The target is the HigA family addiction module antidote protein from Chitinophagaceae.

Target sequence: MKTANDITPTHIFHPGVVLGEEIEYRKLTRRSVAKDMGISATVLSEIISGRRNITTATAIKIESALGINALFFLNMQVRYEYYKAKEQMKKTAA

Starting binder sequence: SRLRRRRRRILEIVKEFLKRLGIEGSESGQIAFRMVRRFVESAPGPVPPEEVAAYFKELIEVYIEEQPPEERERLRDAFDESFPEFLEELERQ

Structure prediction before any mutation:
């Protein structure tokens, strides 16, 4: 019987993917969400595409606009950076 | 189709696991479910059970880490206790 500790993560989540999916699911536009967050639509698009990391300030703005706990996004951001770094070290060690 | 029916059964198993944790109705629990659904449905074919479980585990660990210490401990215990059966249920699909 395998336990949770026997399962290694095989996927790396950029939190922007979750944000983009939630905006679409709620039938909102990126423009309206960016306005509610107090950021430019360009910055929001960069976050959703994974080109820009989510900062603490940004995570709080997402919570204010969408009601999603800010720590959810911050924890995902930290885990994303961690696993990306481990993946790069694995490639350079081969 | 056979693939569509398999995906539906997998998603029902995931939903039931969220219910056992007591988080199926929460915002983050629903986000986790939708992300697993996208993962399973966007794949070119059947996703191996361990990959579904790993994907789901990652999302649940993120959720657990956002909780207060006492809730975090409760959730971690419940997750660890229920995870082997969850994986077996997925493997039967």
């Amino acid at each position: 019987m395998k336990t949770a500790n026997d399962i290694t993560p095989t996927h790396i989540f950029h939190p922007g993917v979750v944000l983009g999916e939630e905006i679409e699911y709620r039938k909102l536009t990126r423009r309206s969400v960016a306005k509610d967050m107090g950021i430019s639509a360009t910055v929001l698009s960069e976050i959703i595409s994974g080109r820009r990391n989510i900062t603490t300030a940004t995570a709080i703005k997402i919570e204010s606009a969408l009601g999603i706990n800010a720590l959810f996004f911050l924890n995902m951001q930290v885990r994303y950076e961690y696993y990306k770094a481990k993946e790069q070290m694995k490639k350079t060690a081969a | 189709s056979r693939l569509r029916r398999r995906r539906r059964r997998i998603l029902e198993i995931v939903k039931e696991f969220l219910k056992r944790l007591g988080i199926e109705g929460s915002e983050s629990g629903q986000i986790a479910f939708r992300m697993v659904r996208r993962f399973v449905e966007s794949a070119p074919g059947p996703v191996p059970p361990e990959e579904v479980a790993a994907y789901f585990k990652e999302l649940i660990e993120v959720y657990i880490e956002e909780q207060p210490p006492e809730e975090r401990e409760r959730l971690r215990d419940a997750f660890d206790e229920s995870f082997p059966e969850f994986l077996e249920e997925l493997e039967r699909q």

All structures and outcomes below come from computed predictions of the interface, not from measured affinities.

## Mutant 1

Glu51→Asp + Ala54→Gly + Lys57→Met altered binder helix 3. Glu51 and Ala54 had grazed the target's N-terminal loop, while Lys57 had hydrogen-bonded to the backbone of target Ala4 and Ile7. The modelled interface deteriorated, leaving no reliable pose. Methionine cannot donate those bonds and glycine weakens helices, so either may have contributed.

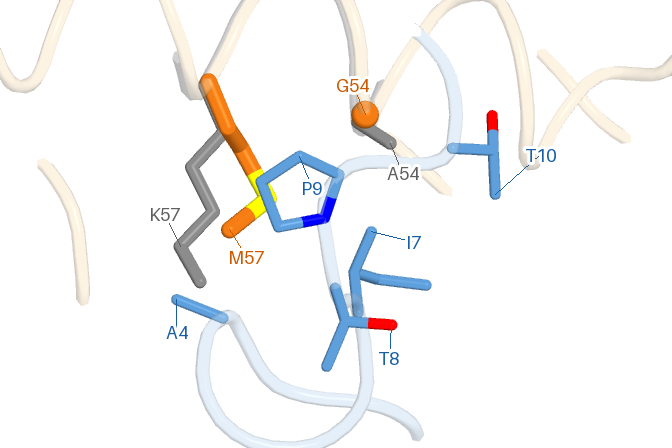
Lys57→Met and Ala54→Gly near target Ala4 and Ile7–Thr10, with old side chains gray, new ones orange and target residues blue. In every panel, a dashed line is a polar contact in that particular model; the description keeps to bonds found in a majority of the models.

## Mutant 2

Met35→Tyr, in helix 2, replaced a side chain resting on target Val18 and Glu21. The substitution was expected to hurt, and the binder's placement became uncertain. Tyrosine's rigid, hydroxyl-tipped ring may have fitted poorly there.

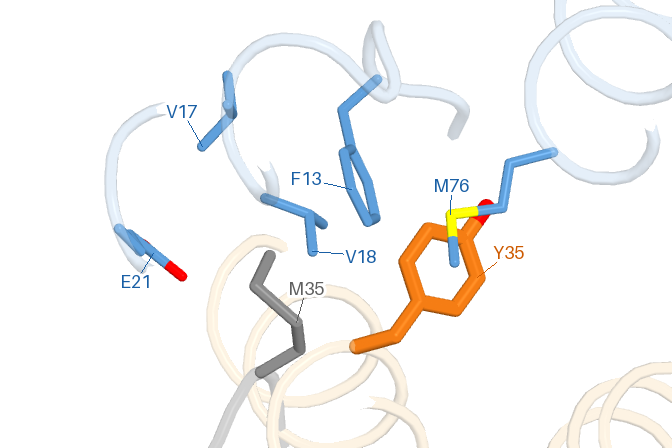
Met35→Tyr beside target Phe13, Val18 and Glu21.

## Mutant 3

Leu87→Ile changed a helix 4 residue lying against target Lys2. Predicted stability was essentially unchanged. Ile87 made no consistent contact, although binder Glu51 gained a hydrogen bond to target Thr10. The leucine contact appeared dispensable.

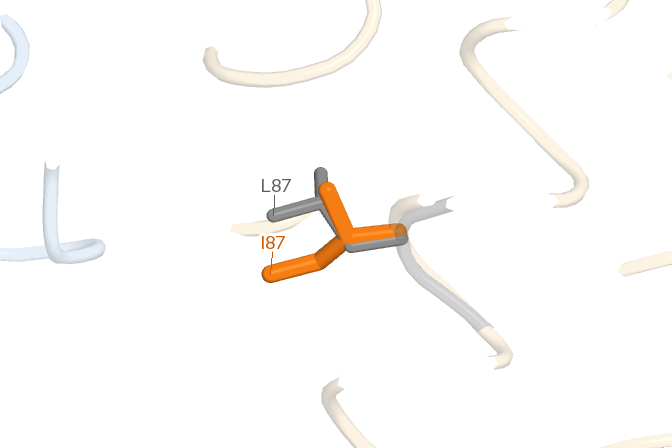
Leu87→Ile, with the old binder superimposed on the new pose and no target residue close enough to draw.

## Mutant 4

Glu88→Leu removed a helix 4 charge that had touched target Met1. The modelled interface neither improved nor deteriorated. Leucine kept the contact, suggesting little chemical preference at this chain end.

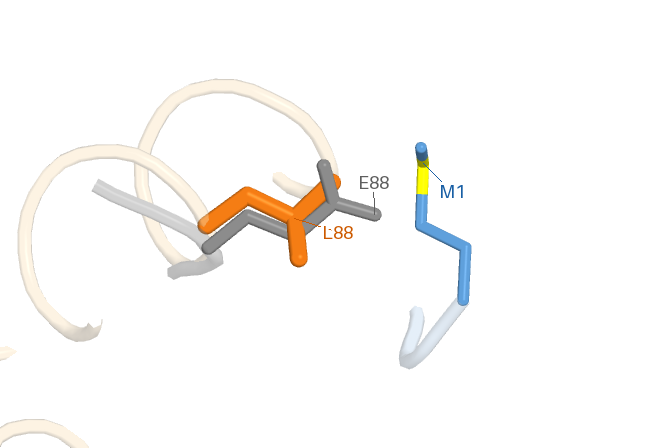
Glu88→Leu next to target Met1.

## Mutant 5

Arg34→Tyr + Glu58→Asp + Leu59→Ile spanned helices 2 and 3. Arg34 and Glu58 had formed salt bridges with target Glu22 and Arg79, respectively, and both Glu58 and Leu59 had contacted target Phe13. The combination was predicted to destabilize the complex severely, and no dependable pose emerged. Removing one charge and shortening the other's reach may have disrupted both bridges.

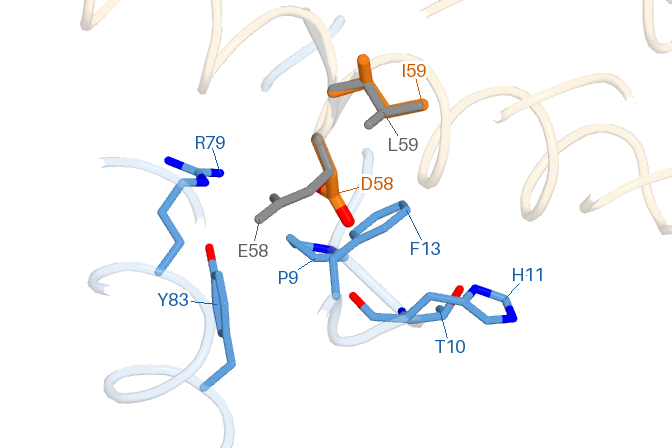
Glu58→Asp and Leu59→Ile, overlaid on the earlier design's pose, near target Phe13 and Arg79.

## Mutant 6

Glu27→Lys + Glu50→Asp + Glu58→Lys altered the salt-bridge partners of target Arg26, Lys2 and Arg79, respectively. The modelled interface deteriorated. The binder shifted, and only Asp50 kept its bridge. Placing lysines opposite two target arginines probably exchanged attraction for repulsion.

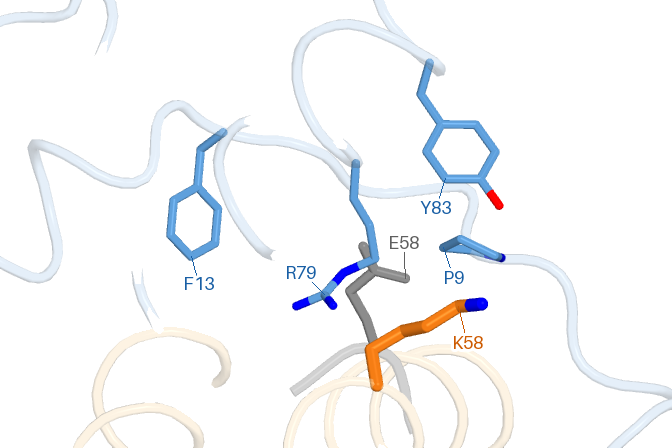
Glu58→Lys near target Phe13, Arg79 and Tyr83.

## Mutant 7

In Met35→Phe + Glu51→Ile + Glu88→Ile, the original residues had met target Val18 and Glu21, Thr10 and His11 (lightly), and Met1, respectively. The set was expected to be neutral. Phe35 lay against target Phe13, Val17 and Val18, while the isoleucines made little contact. Ring size alone therefore seemed unlikely to explain the result with Tyr35.

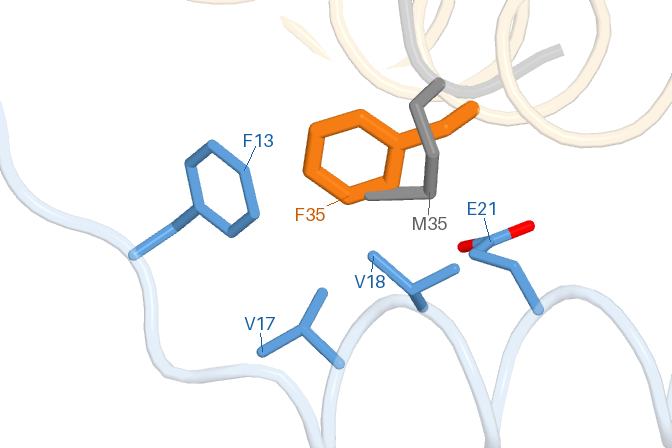
Met35→Phe among target Phe13, Val17, Val18 and Glu21.

## Mutant 8

Glu61→Gln + Val62→Gly + Glu65→Leu changed helix 3, where both glutamates had paired with target Arg79 and Val62 had covered target Phe72 and Met76. These substitutions were predicted to destabilize the complex, which lacked a trustworthy pose. Losing two acids and all side-chain packing at position 62 was a plausible cause.

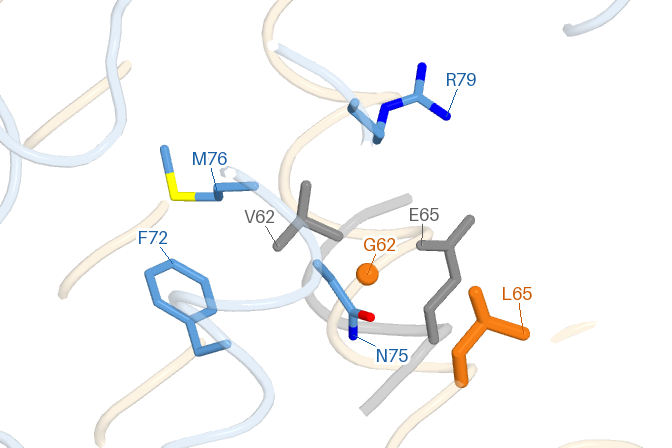
Val62→Gly and Glu65→Leu facing target Phe72, Met76 and Arg79.

## Mutant 9

Glu50→Met + Glu58→Lys + Glu88→Val replaced the acids touching target Lys2, Arg79 and Met1, respectively. The modelled interface deteriorated, with no well-defined placement. As in mutant 6, Lys58 may have repelled target Arg79, and Met50 could not form a salt bridge.

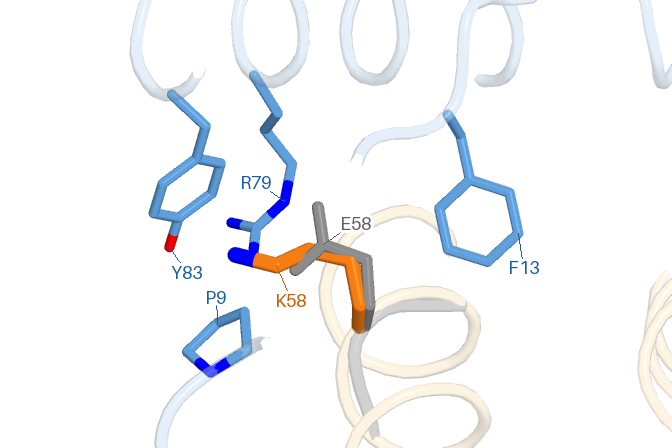
Glu58→Lys, superimposed on the earlier design's pose, near target Phe13 and Arg79.

## Mutant 10

Tyr55→Phe + Glu58→Gln + Glu65→Arg modified helix 3. Tyr55 had lain against target His11 and Phe13, and both acids had bridged to target Arg79. The substitutions were expected to hurt. Phe55 retained only Phe13, Gln58 hydrogen-bonded to Arg79, and Arg65 brushed target Asn75. A neutral hydrogen bond probably could not replace two charge pairs.

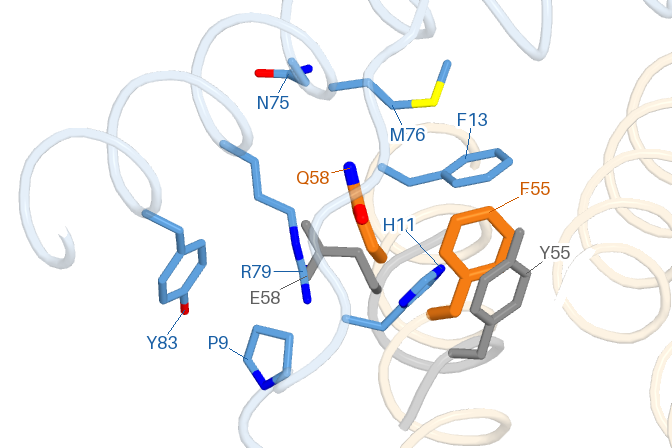
Glu58→Gln and Tyr55→Phe near target His11, Phe13 and Arg79.

## Mutant 11

Glu58→Asp + Val62→Thr + Glu65→Asp shortened two partners of target Arg79 and added polarity opposite target Phe72 and Met76. The complex was predicted to be destabilized, and its pose was unresolved. The aspartates may have fallen short of the arginine, or threonine's hydroxyl may have suited the nonpolar patch poorly.

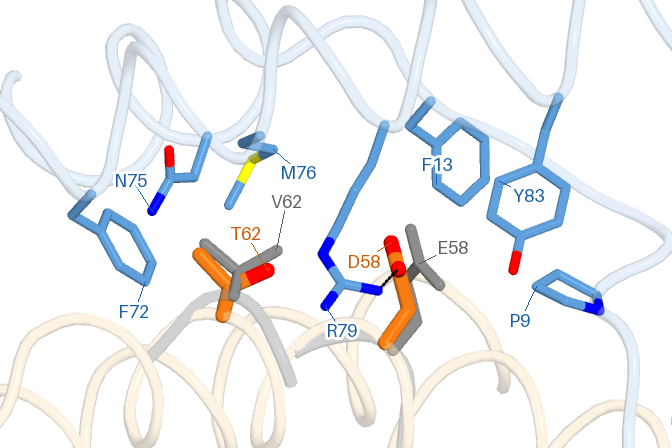
Val62→Thr and Glu58→Asp opposite target Phe72, Met76 and Arg79.

## Mutant 12

Ser28→Met + Arg38→Met + Glu58→Leu replaced a helix 2 serine skimming target Phe72 and the salt-bridge partners of target Glu21 and Arg79. The modelled interface held level. Met28 reached Phe72, Met38 contacted target Phe13, Val17 and Glu21, and Leu58 met target Ile12 and Arg79. Added nonpolar packing may have offset the lost bridges.

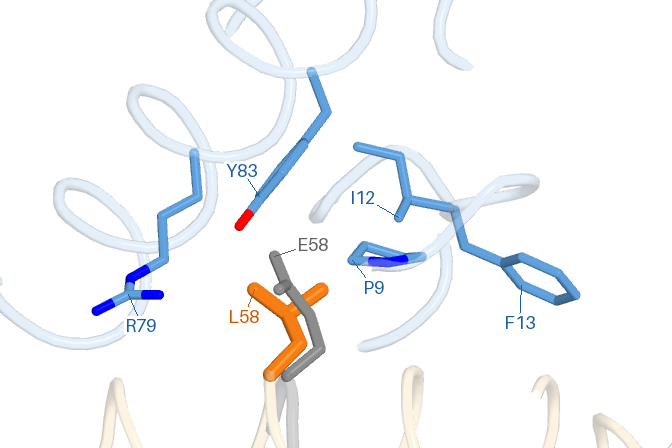
Glu58→Leu beside target Ile12, Phe13 and Arg79.

## Mutant 13

In Arg34→Lys + Glu61→Ile + Glu65→Gln, the arginine had engaged target Glu22 and Tyr25, and the glutamates target Arg79. The mutant was expected to hurt binding and could not be positioned reliably. Lysine preserved the charge but lacked arginine's flat, multi-donor head, a loss that could not be separated from that of the two acids.

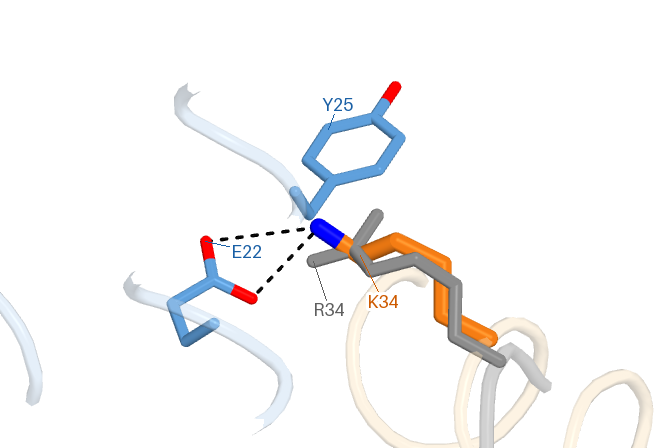
Arg34→Lys near target Glu22 and Tyr25.

## Mutant 14

Tyr63→Leu changed a helix 3 residue that had only grazed target Phe72. The modelled interface improved markedly, and this mutant became the current lead. Leu63 packed against Phe72, while binder Met35 gained contact with target Phe13 and Glu58 with target Pro9. The smaller, nonpolar side chain probably let the helices seat better, although some neighbouring contacts were lost.

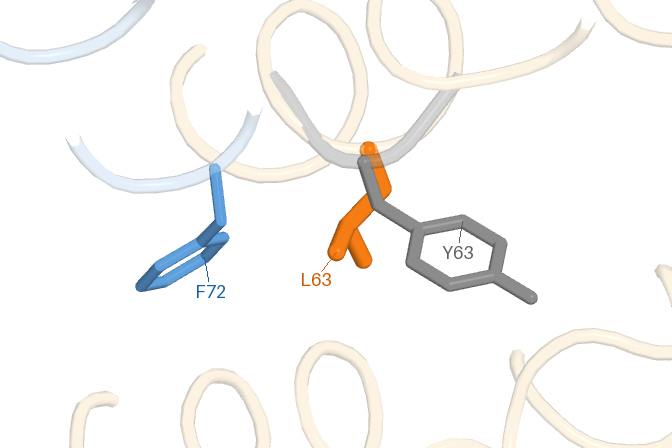
Tyr63→Leu beside target Phe72.

## Mutant 15

Phe39→Thr + Glu58→Trp + Glu88→Val was made in the new lead. Phe39 had rested on target His11, Glu58 had contacted target Pro9, Phe13 and Arg79, and Glu88 had skimmed target Met1. Strong destabilization was predicted. Thr39 and Val88 made little contact, and Trp58 lay against target Met76, Arg79 and Tyr83. Its bulk, together with the lost salt bridge, may have unsettled the centre of the interface.

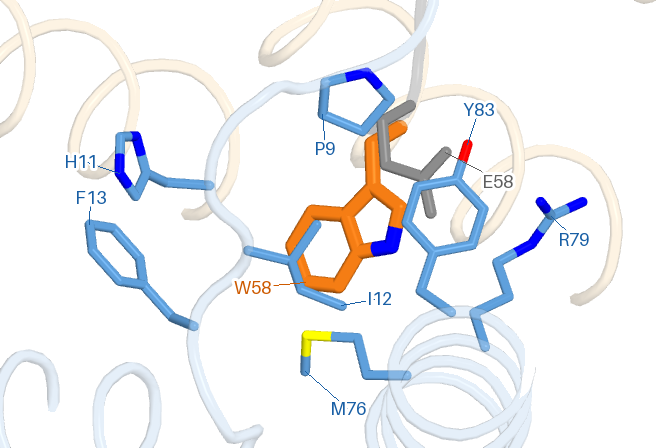
Glu58→Trp near target Phe13, Met76, Arg79 and Tyr83.

## Mutant 16

Ser28→Glu + Tyr55→Arg + Glu66→Ala changed residues touching target Phe72, His11 and Phe13, and Asn69 and Leu71, respectively. The combination was expected to help and became the current lead. Glu28 hydrogen-bonded to the backbone of target Asn69, Arg55 hydrogen-bonded to His11 while keeping Phe13, and Ala66 bonded to Asn69 through its own backbone. These polar links may have anchored both target loops, but no substitution was tested alone.

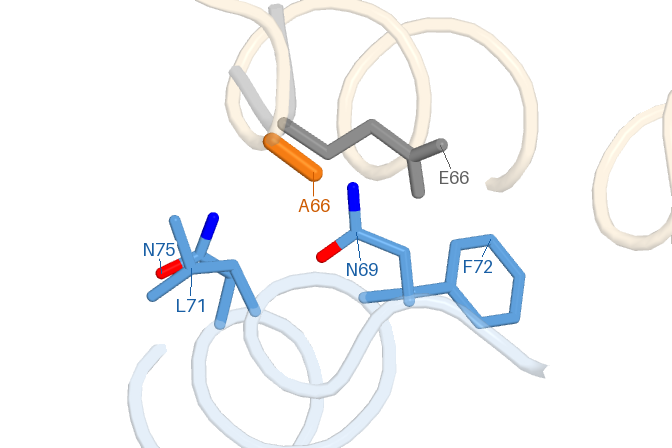
Glu66→Ala near target Asn69, Leu71 and Phe72.

## Mutant 17

Glu50→Asp shortened the helix 3 acid paired with target Lys2. Predicted stability did not change appreciably, and the current lead was retained. Asp50 preserved the salt bridge, probably because the flexible lysine could accommodate either length.

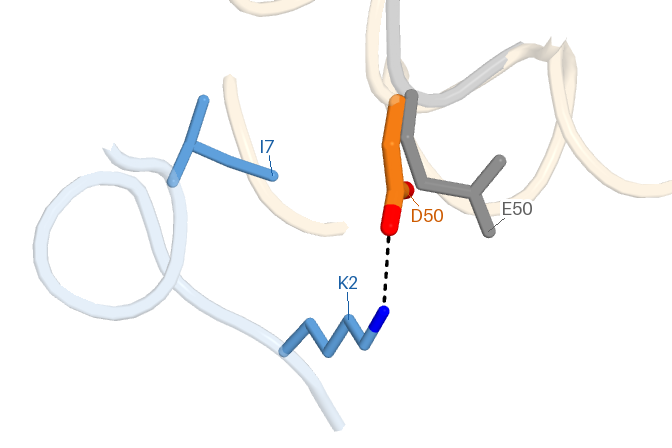
Glu50→Asp near target Lys2 and Ile7.

## Mutant 18

Met35→Ser + Glu61→Tyr + Val62→Ala was made where Met35 had contacted target Phe13, Val18 and Glu21, Glu61 had only brushed target Arg79, and Val62 had covered target Phe72, Met76 and Arg79. The set was predicted to stabilize the complex and became the current lead. Ser35 hydrogen-bonded to Glu21, and Tyr61 lay against Arg79. Ala62 touched Phe72 and Met76, and its backbone hydrogen-bonded to target Asn75. Alanine, unlike glycine or threonine, favors helices and may have allowed a closer approach, though its contribution was not isolated.

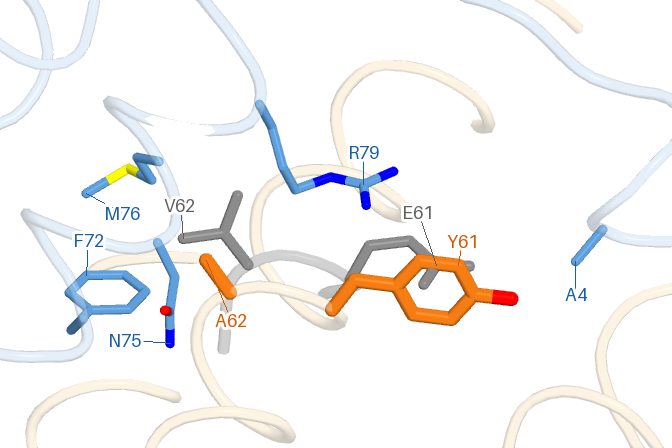
Val62→Ala and Glu61→Tyr facing target Phe72, Asn75, Met76 and Arg79.

## Final design and target preferences

Mutant 18, carrying the substitutions from mutants 14 and 16, was the best design. Its modelled interface was confidently predicted and greatly improved over the start.

Final binder sequence: SRLRRRRRRILEIVKEFLKRLGIEGSEEGQIAFRSVRRFVESAPGPVPPEEVAARFKELIYALIEAQPPEERERLRDAFDESFPEFLEELERQ

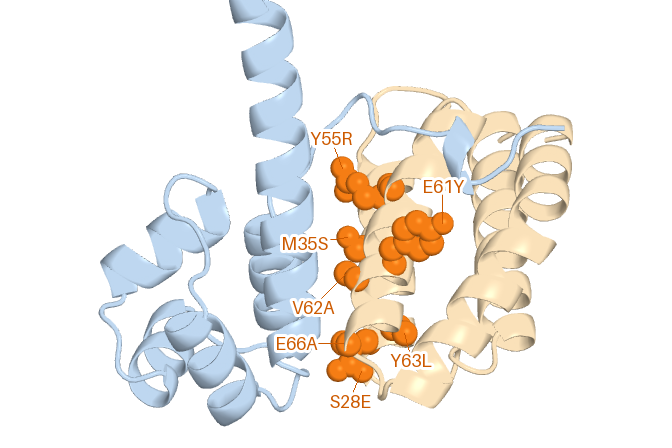
The final complex, with the target pale blue, the binder pale orange and side chains differing from the start as orange spheres.

The predictions favored compact nonpolar residues around target Phe72: binder Ile31, Ala62 and, most clearly, Leu63, the only improvement traced to one substitution. Binder Arg55, Glu58 and Leu59 covered target Phe13.

Polar contacts surrounded this packing. The favored design paired binder Glu58 with target Arg79, Glu27 with Arg26, Arg34 with Glu22, and an acid at position 50 with Lys2. Binder Glu28, Ser35 and Lys57 supplied hydrogen bonds. Position 87 tolerated isoleucine, and position 88 leucine.

The predictions disfavored Tyr35 and, with less certainty because they occurred only in combinations, Lys, Asp, Gln or Trp at 58, Gly or Thr at 62, and replacement of Arg34, Lys57 or Glu65. Mutants that altered two acids facing target Arg79 consistently fared worse.